# Fitting a Helical Minibinder to a Cupin Sheet

The target, a cupin type-2 domain-containing protein, offers strands and loops rich in nonpolar side chains, interspersed with lysines. The chemical problem for a 64-residue, three-helix minibinder is to shield this oily surface from water while accommodating its charges.

Target sequence: MYNEGIHLREGIFVSKFMVPPNHINFKAKKLFGEMGKIIDGAIAYIDLNGGGPTELHTHEHNHLFIVTKGEAKVLLADKEVIIRKDEAFLVEGKIPHSVWNNQDEETVMIGISIK

Starting binder: MTEDQKNDVQALNFSFRALGKAGYVTPEQIKKFAEELIEENKDDPELVESLKKMFKSVLKALSQ

Computed backbone of the complex, before any changes:
Amino acid sequence: MYNEGIHLREGIFVSKFMVPPNHINFKAKKLFGEMGKIIDGAIAYIDLNGGGPTELHTHEHNHLFIVTKGEAKVLLADKEVIIRKDEAFLVEGKIPHSVWNNQDEETVMIGISIK
Amino acid sequence: MTEDQKNDVQALNFSFRALGKAGYVTPEQIKKFAEELIEENKDDPELVESLKKMFKSVLKALSQ
Repeated sequence: MYNEGIHLREGIFVSKFMVPPNHINFKAKKLFGEMGKIIDGAIAYIDLNGGGPTELHTHEHNHLFIVTKGEAKVLLADKEVIIRKDEAFLVEGKIPHSVWNNQDEETVMIGISIK
Repeated sequence: MTEDQKNDVQALNFSFRALGKAGYVTPEQIKKFAEELIEENKDDPELVESLKKMFKSVLKALSQ
């Protein structure tokens, strides 16, 4: 009952790509919604010089990034982390961060928000 | 299957393998998601077959 109307997640195969706020050359599409500890998950296609957000915020939720093609760079307050193909990195949401394409071709990354 | 559909199935594959291995979702939750997704797409037999094969592979990997 409680998820009758809410259980209608956006269909992954009919969802449209969008550009998240304050992102550049970056389009994303929702893959799934709430599931256990998962808030949602999306796939992002990050073009040359793409990334974001350009205005950093903190969140209570953690983010798991998984790179499936190419290479991404996560900018943290005091360091940079490189995520290569088939690698994953968990960012604690209370740490301000942004993520950027780290190569001269498209990078594909999955972003998952976790409680 | 379209190229976008293939990419999306592969993204689900990577996502659920990572999430299940890390313990963020259970095999039962993955099965429920898979059943619902397959039902939503039941009019596309090639996509359904691809989803069934992928989720079966994910669940087998997590049982090891």

All structures and outcomes here are predicted by models, and none has been tested experimentally. Each variant mutates the binder and is compared with the parent sequence, the best design so far.

## 1. S15V

Is S15V an upgrade over the parent sequence for binding?

Prediction: No, it's a large downgrade. In helix 1, Ser15 rests against target Phe32. Valine also reaches target Ile110 and Ile112, but binder Leu19 loses target Phe32, Gln29 loses target Met35, and Glu36 loses its salt bridge to target Arg9. A small polar side chain may seat the helix better.

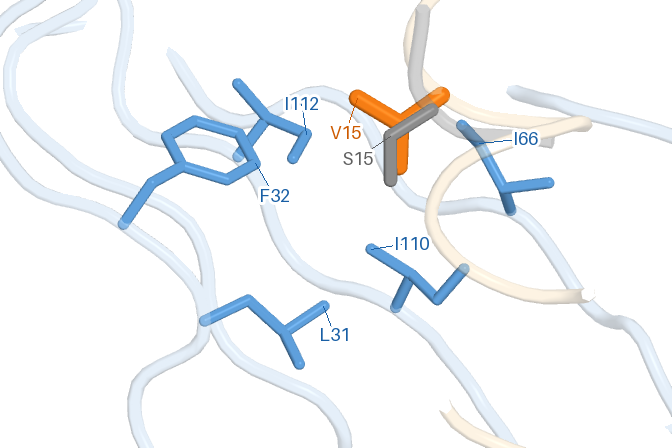
S15V near target Phe32, Ile110 and Ile112, with the old side chain gray, the new one orange and target residues blue. Throughout, dashed lines are the polar contacts of just the one model drawn; the description keeps to bonds found in a majority of the models.

## 2. S15W/E36S/L51Y

What's the likely effect of S15W/E36S/L51Y?

Prediction: Likely a large loss in binding. The original residues contact target Phe32, Arg9 and Phe13, respectively, and the variant cannot be placed reliably. Tryptophan may crowd position 15, though its effect is not isolated.

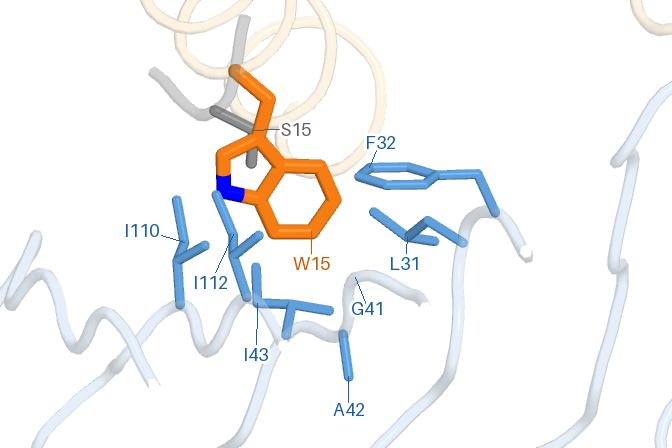
S15W near target Phe32, Ile43 and Ile110.

## 3. Y24E

Is the Y24E variant an improvement for binding the target?

Prediction: No, it's a big step backward. The binder's loop residue Tyr24 lies against target Lys37, Ile38 and Ile114. With glutamate, no dependable complex emerges, plausibly because a carboxylate cannot replace a ring against two isoleucines, even with lysine nearby.

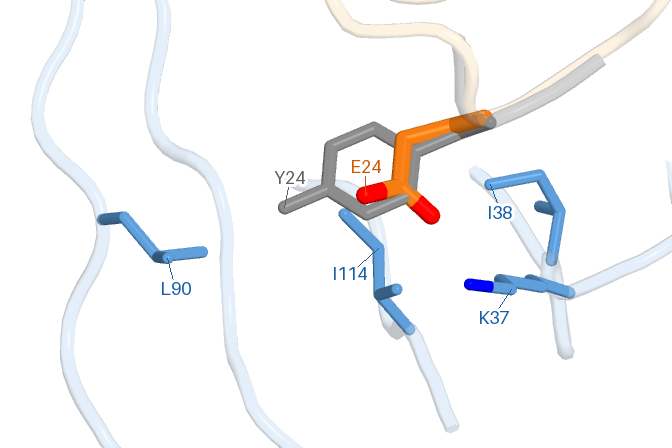
Y24E overlaid on the parent pose, near target Lys37, Ile38 and Ile114.

## 4. V9Y/V25Y/N41M

Is V9Y/V25Y/N41M an upgrade over the parent sequence?

Prediction: No, it's a steep downgrade. Binder Val9 and Asn41 touch target Phe13, while Val25 meets target Met35. All three grow, and the binder's placement becomes uncertain. Crowding is possible, but no single mutation can be blamed.

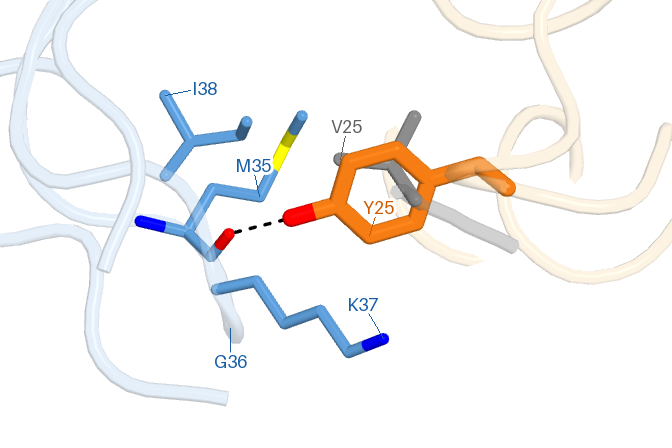
V25Y near target Met35 and Ile38.

## 5. F16Y

What's the likely effect of F16Y?

Prediction: Likely a large loss in binding. Phe16 in helix 1 contacts target Phe32 and Met35. Tyrosine keeps only Met35, and binder Glu36 loses its salt bridge. The added hydroxyl probably suits these nonpolar surroundings poorly.

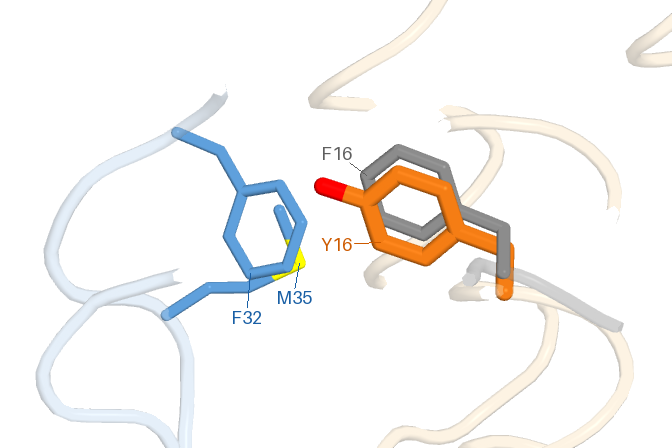
F16Y beside target Phe32 and Met35.

## 6. D4E

Is the D4E variant an improvement over the parent sequence?

Prediction: Yes, an improvement. Asp4, early in helix 1, has no steady partner. Glutamate lies against target Phe17 and forms a salt bridge with target Lys29, so one extra methylene apparently supplies the reach. D4E is carried forward.

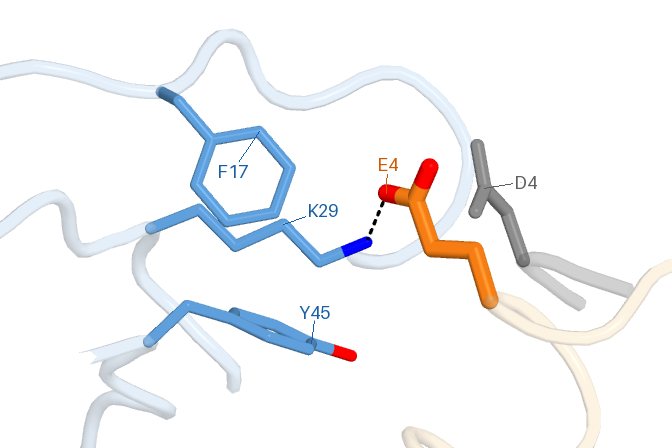
D4E near target Phe17, Lys29 and Tyr45.

## 7. F33E

Is F33E an upgrade for binding?

Prediction: No, it's a major downgrade. Phe33 in helix 2 covers target Phe32 and Met35, and glutamate leaves no convincing bound arrangement. Burying a charge there is probably costly.

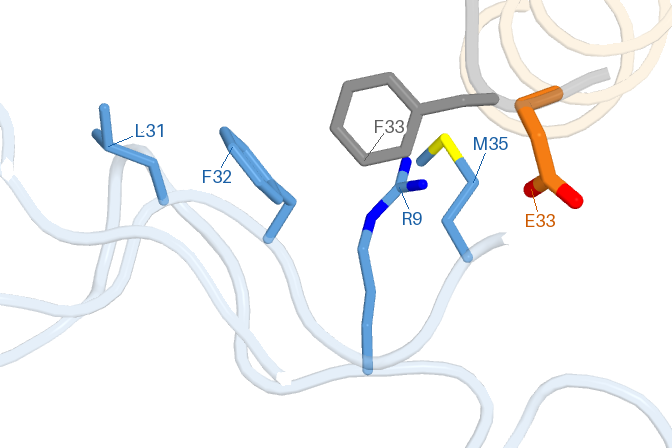
F33E overlaid on the parent pose, near target Phe32 and Met35.

## 8. A18V/L37S/L62I

What's the likely effect of A18V/L37S/L62I?

Prediction: Likely a gain in binding. In helix 1, Val18 settles against target Ile66, which alanine only grazed. In helix 2, Ser37 gives up leucine's contacts with target Ile12 and Phe13, while position 62 in helix 3 has no steady target contact either way. Binder Ala11 gains target Ile43, and Gln5 loses target Phe13. Valine's fuller packing may explain the gain, but it is not tested alone. All three mutations are carried forward.

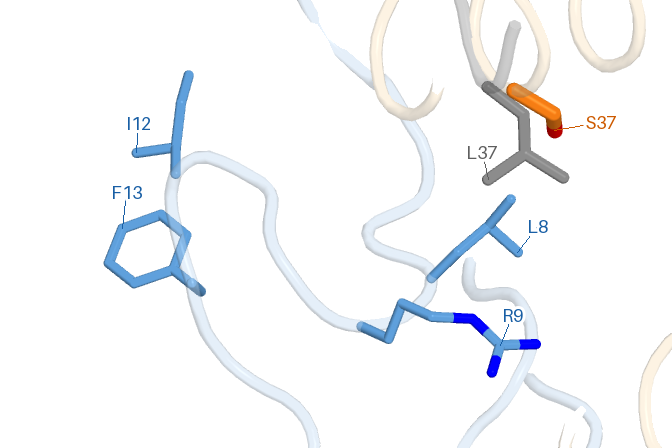
L37S near target Ile12 and Phe13.

## 9. V25W

Is the V25W variant an improvement for binding the target?

Prediction: No, it's a step backward. Val25 in the loop touches target Met35, and tryptophan adds target Phe32 and Ile38. However, binder Leu12, Phe16 and Val18 lose target Phe32, Met35 and Ile66, respectively. The bulky ring seems to displace helix 1.

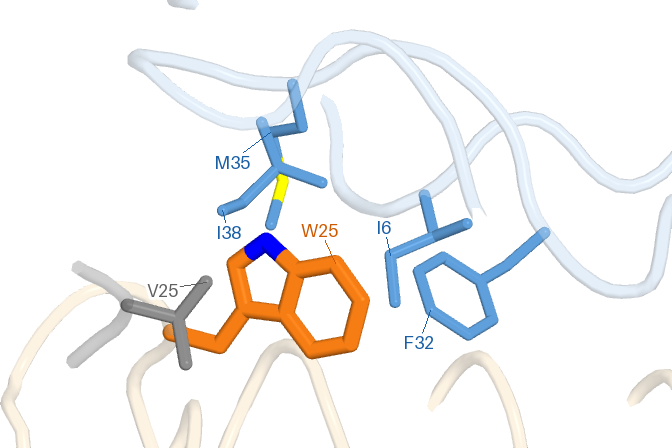
V25W near target Phe32, Met35 and Ile38.

## 10. E4Q/L12W/S37L

Is E4Q/L12W/S37L an upgrade over the parent sequence?

Prediction: No, it's a sideways move. Gln4 keeps target Phe17 but trades the salt bridge with target Lys29 for a hydrogen bond. Trp12 keeps leucine's contact with target Leu31 and hydrogen-bonds to its backbone, but loses target Phe32. Leu37 merely brushes target Leu8, and binder Ala11 loses target Ile43. Gains and losses may cancel, and the parent sequence stays.

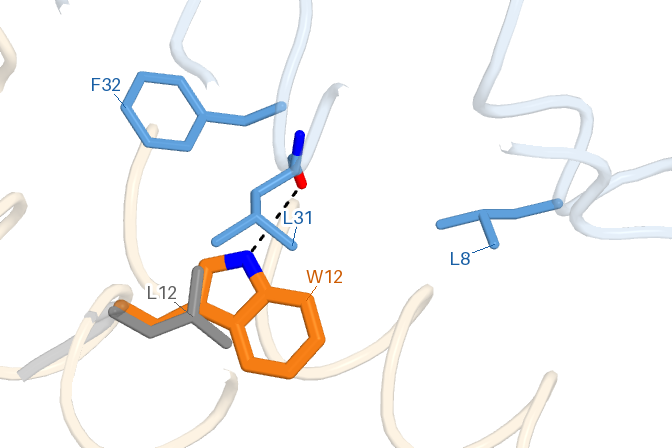
L12W near target Leu8, Leu31 and Phe32.

## 11. S15E/V18S/F33N

What's the likely effect of S15E/V18S/F33N?

Prediction: Likely a severe loss in binding. The parent residues together cover target Phe32, Met35 and Ile66, and the variant has no well-defined placement. Each mutation raises polarity against a nonpolar surface, so any could contribute.

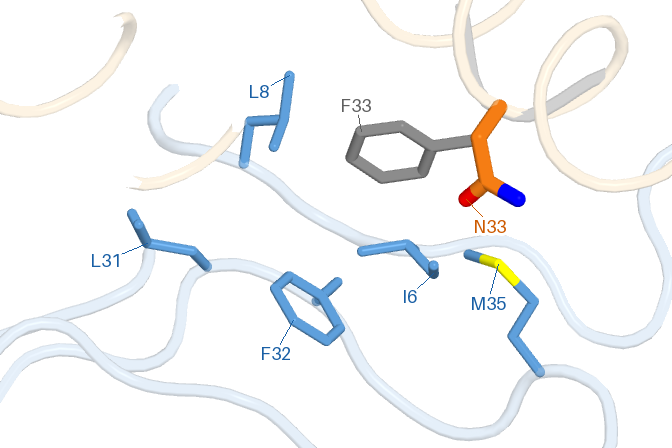
F33N overlaid on the parent pose, near target Phe32 and Met35.

## 12. E4W/S15A/E40R

Is the E4W/S15A/E40R variant an improvement over the parent sequence?

Prediction: No, it's a big step backward. Trp4 keeps target Phe17 and adds target Tyr45, but forfeits the salt bridge. Ala15 keeps target Phe32 and adds target Ile110. In helix 2, Arg40 hydrogen-bonds to the backbone of target Glu10 and Gly11, whereas glutamate made only glancing contact. The lost salt bridge may matter, but the contacts do not explain so large a drop.

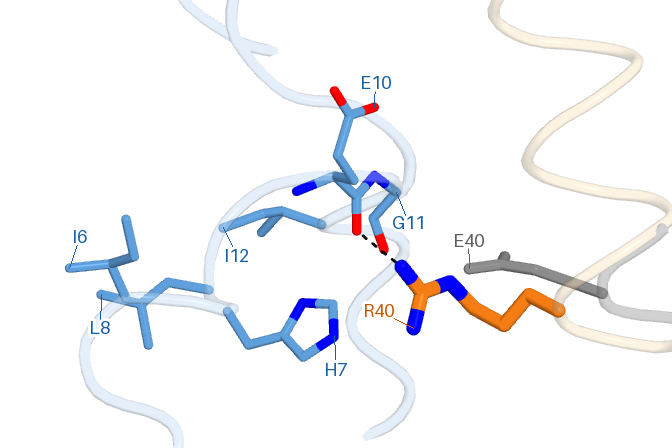
E40R near target Glu10, Gly11 and Ile12.

## 13. S15I/F16V/Y24Q

Is S15I/F16V/Y24Q an upgrade for binding?

Prediction: No, it's a large downgrade. Binder Ser15 and Phe16 meet target Phe32, and Tyr24 supplements its packing with a backbone-to-backbone hydrogen bond to target Lys37. The variant docks unreliably, perhaps because two rings disappear while position 15 gains bulk.

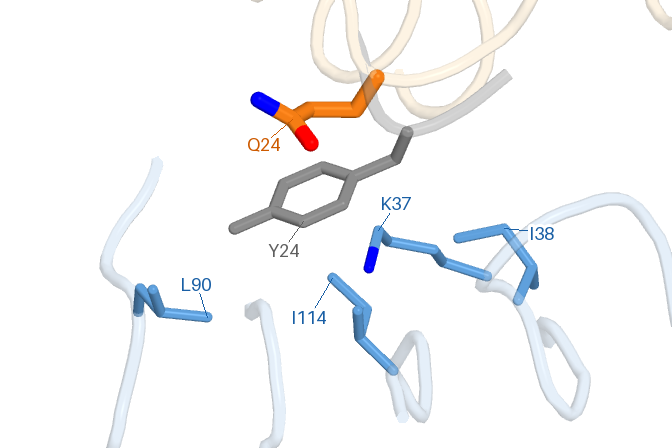
Y24Q overlaid on the parent pose, near target Lys37, Ile38 and Ile114.

## 14. L12G

What's the likely effect of L12G?

Prediction: Likely a large loss in binding. Leu12 sits against target Leu31 and Phe32, and without it the bound arrangement is uncertain. Glycine removes that packing and may also loosen helix 1.

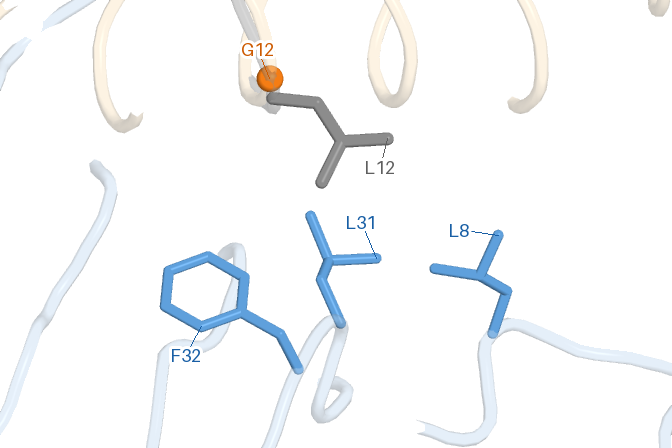
L12G overlaid on the parent pose, near target Leu31 and Phe32.

## 15. A11V/L12I/Q29F

Is the A11V/L12I/Q29F variant an improvement for binding the target?

Prediction: No, it's a major step backward. Ala11 fits against target Ile43 and Ile110, Leu12 against target Leu31 and Phe32, and Gln29 in helix 2 against target Met35. The variant yields no trustworthy complex. Adjacent beta-branched residues may fit helix 1 poorly, though Q29F could also contribute.

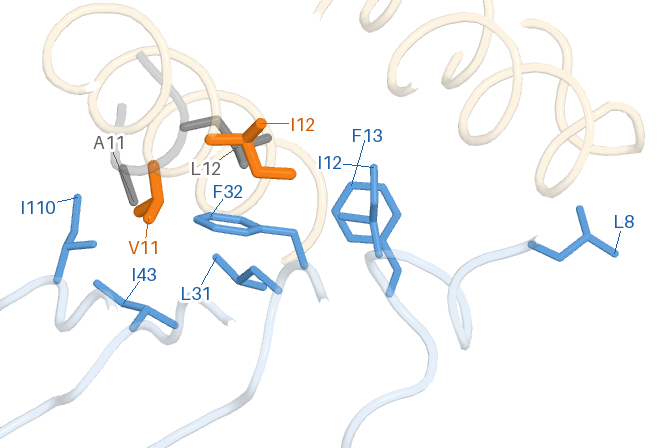
A11V/L12I near target Leu31, Phe32, Ile43 and Ile110.

## 16. F14A

Is F14A an upgrade over the parent sequence for binding?

Prediction: Yes, it's an upgrade. Phe14 in helix 1 contacts target Ile66, Thr68 and Asp86, whereas alanine only skims target Ile66, Thr68 and Ile110. The contacts alone do not explain the gain; alanine may relieve crowding or stabilize the helix. F14A is kept.

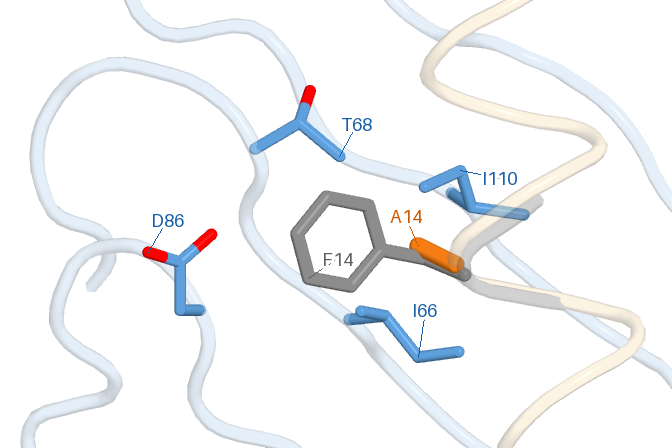
F14A near target Ile66, Thr68 and Asp86.

## What this target wants

The best design carries D4E/F14A/A18V/L37S/L62I. It is predicted to bind far better than the start, with a confidently modelled interface.

Final binder: MTEEQKNDVQALNASFRVLGKAGYVTPEQIKKFAEESIEENKDDPELVESLKKMFKSVLKAISQ

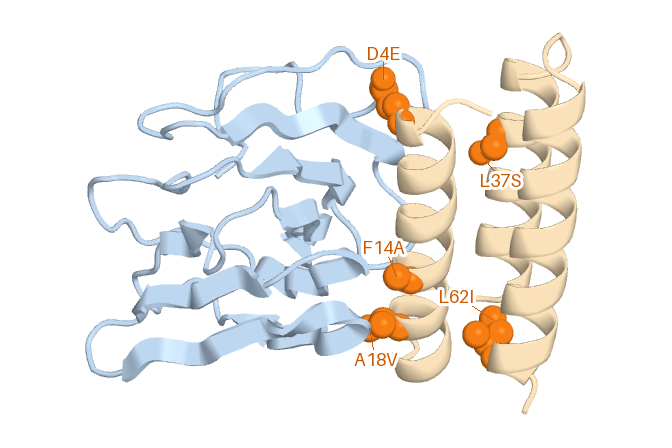
The final complex, with the target pale blue, the binder pale orange and side chains that differ from the start as orange spheres.

The predictions favor a nonpolar center, with binder Leu12, Phe16, Leu19 and Phe33 around target Phe32, and aromatic Tyr24 against target Lys37, Ile38 and Ile114. Polar residues early in helix 1 complete the interface: Glu4 and Asp8 pair with target Lys29, Glu3 pairs with target Lys69, and Asn7 hydrogen-bonds to target Tyr45 and Lys69.

Elsewhere on the binder they favor compact side chains: Ala14, Ser15, Val25 and, less certainly, Ala11 and Val18. They argue against charges replacing the rings at 24 and 33, a hydroxyl at 16, glycine at 12, and added bulk at 15 or 25, even when that bulk makes new contacts.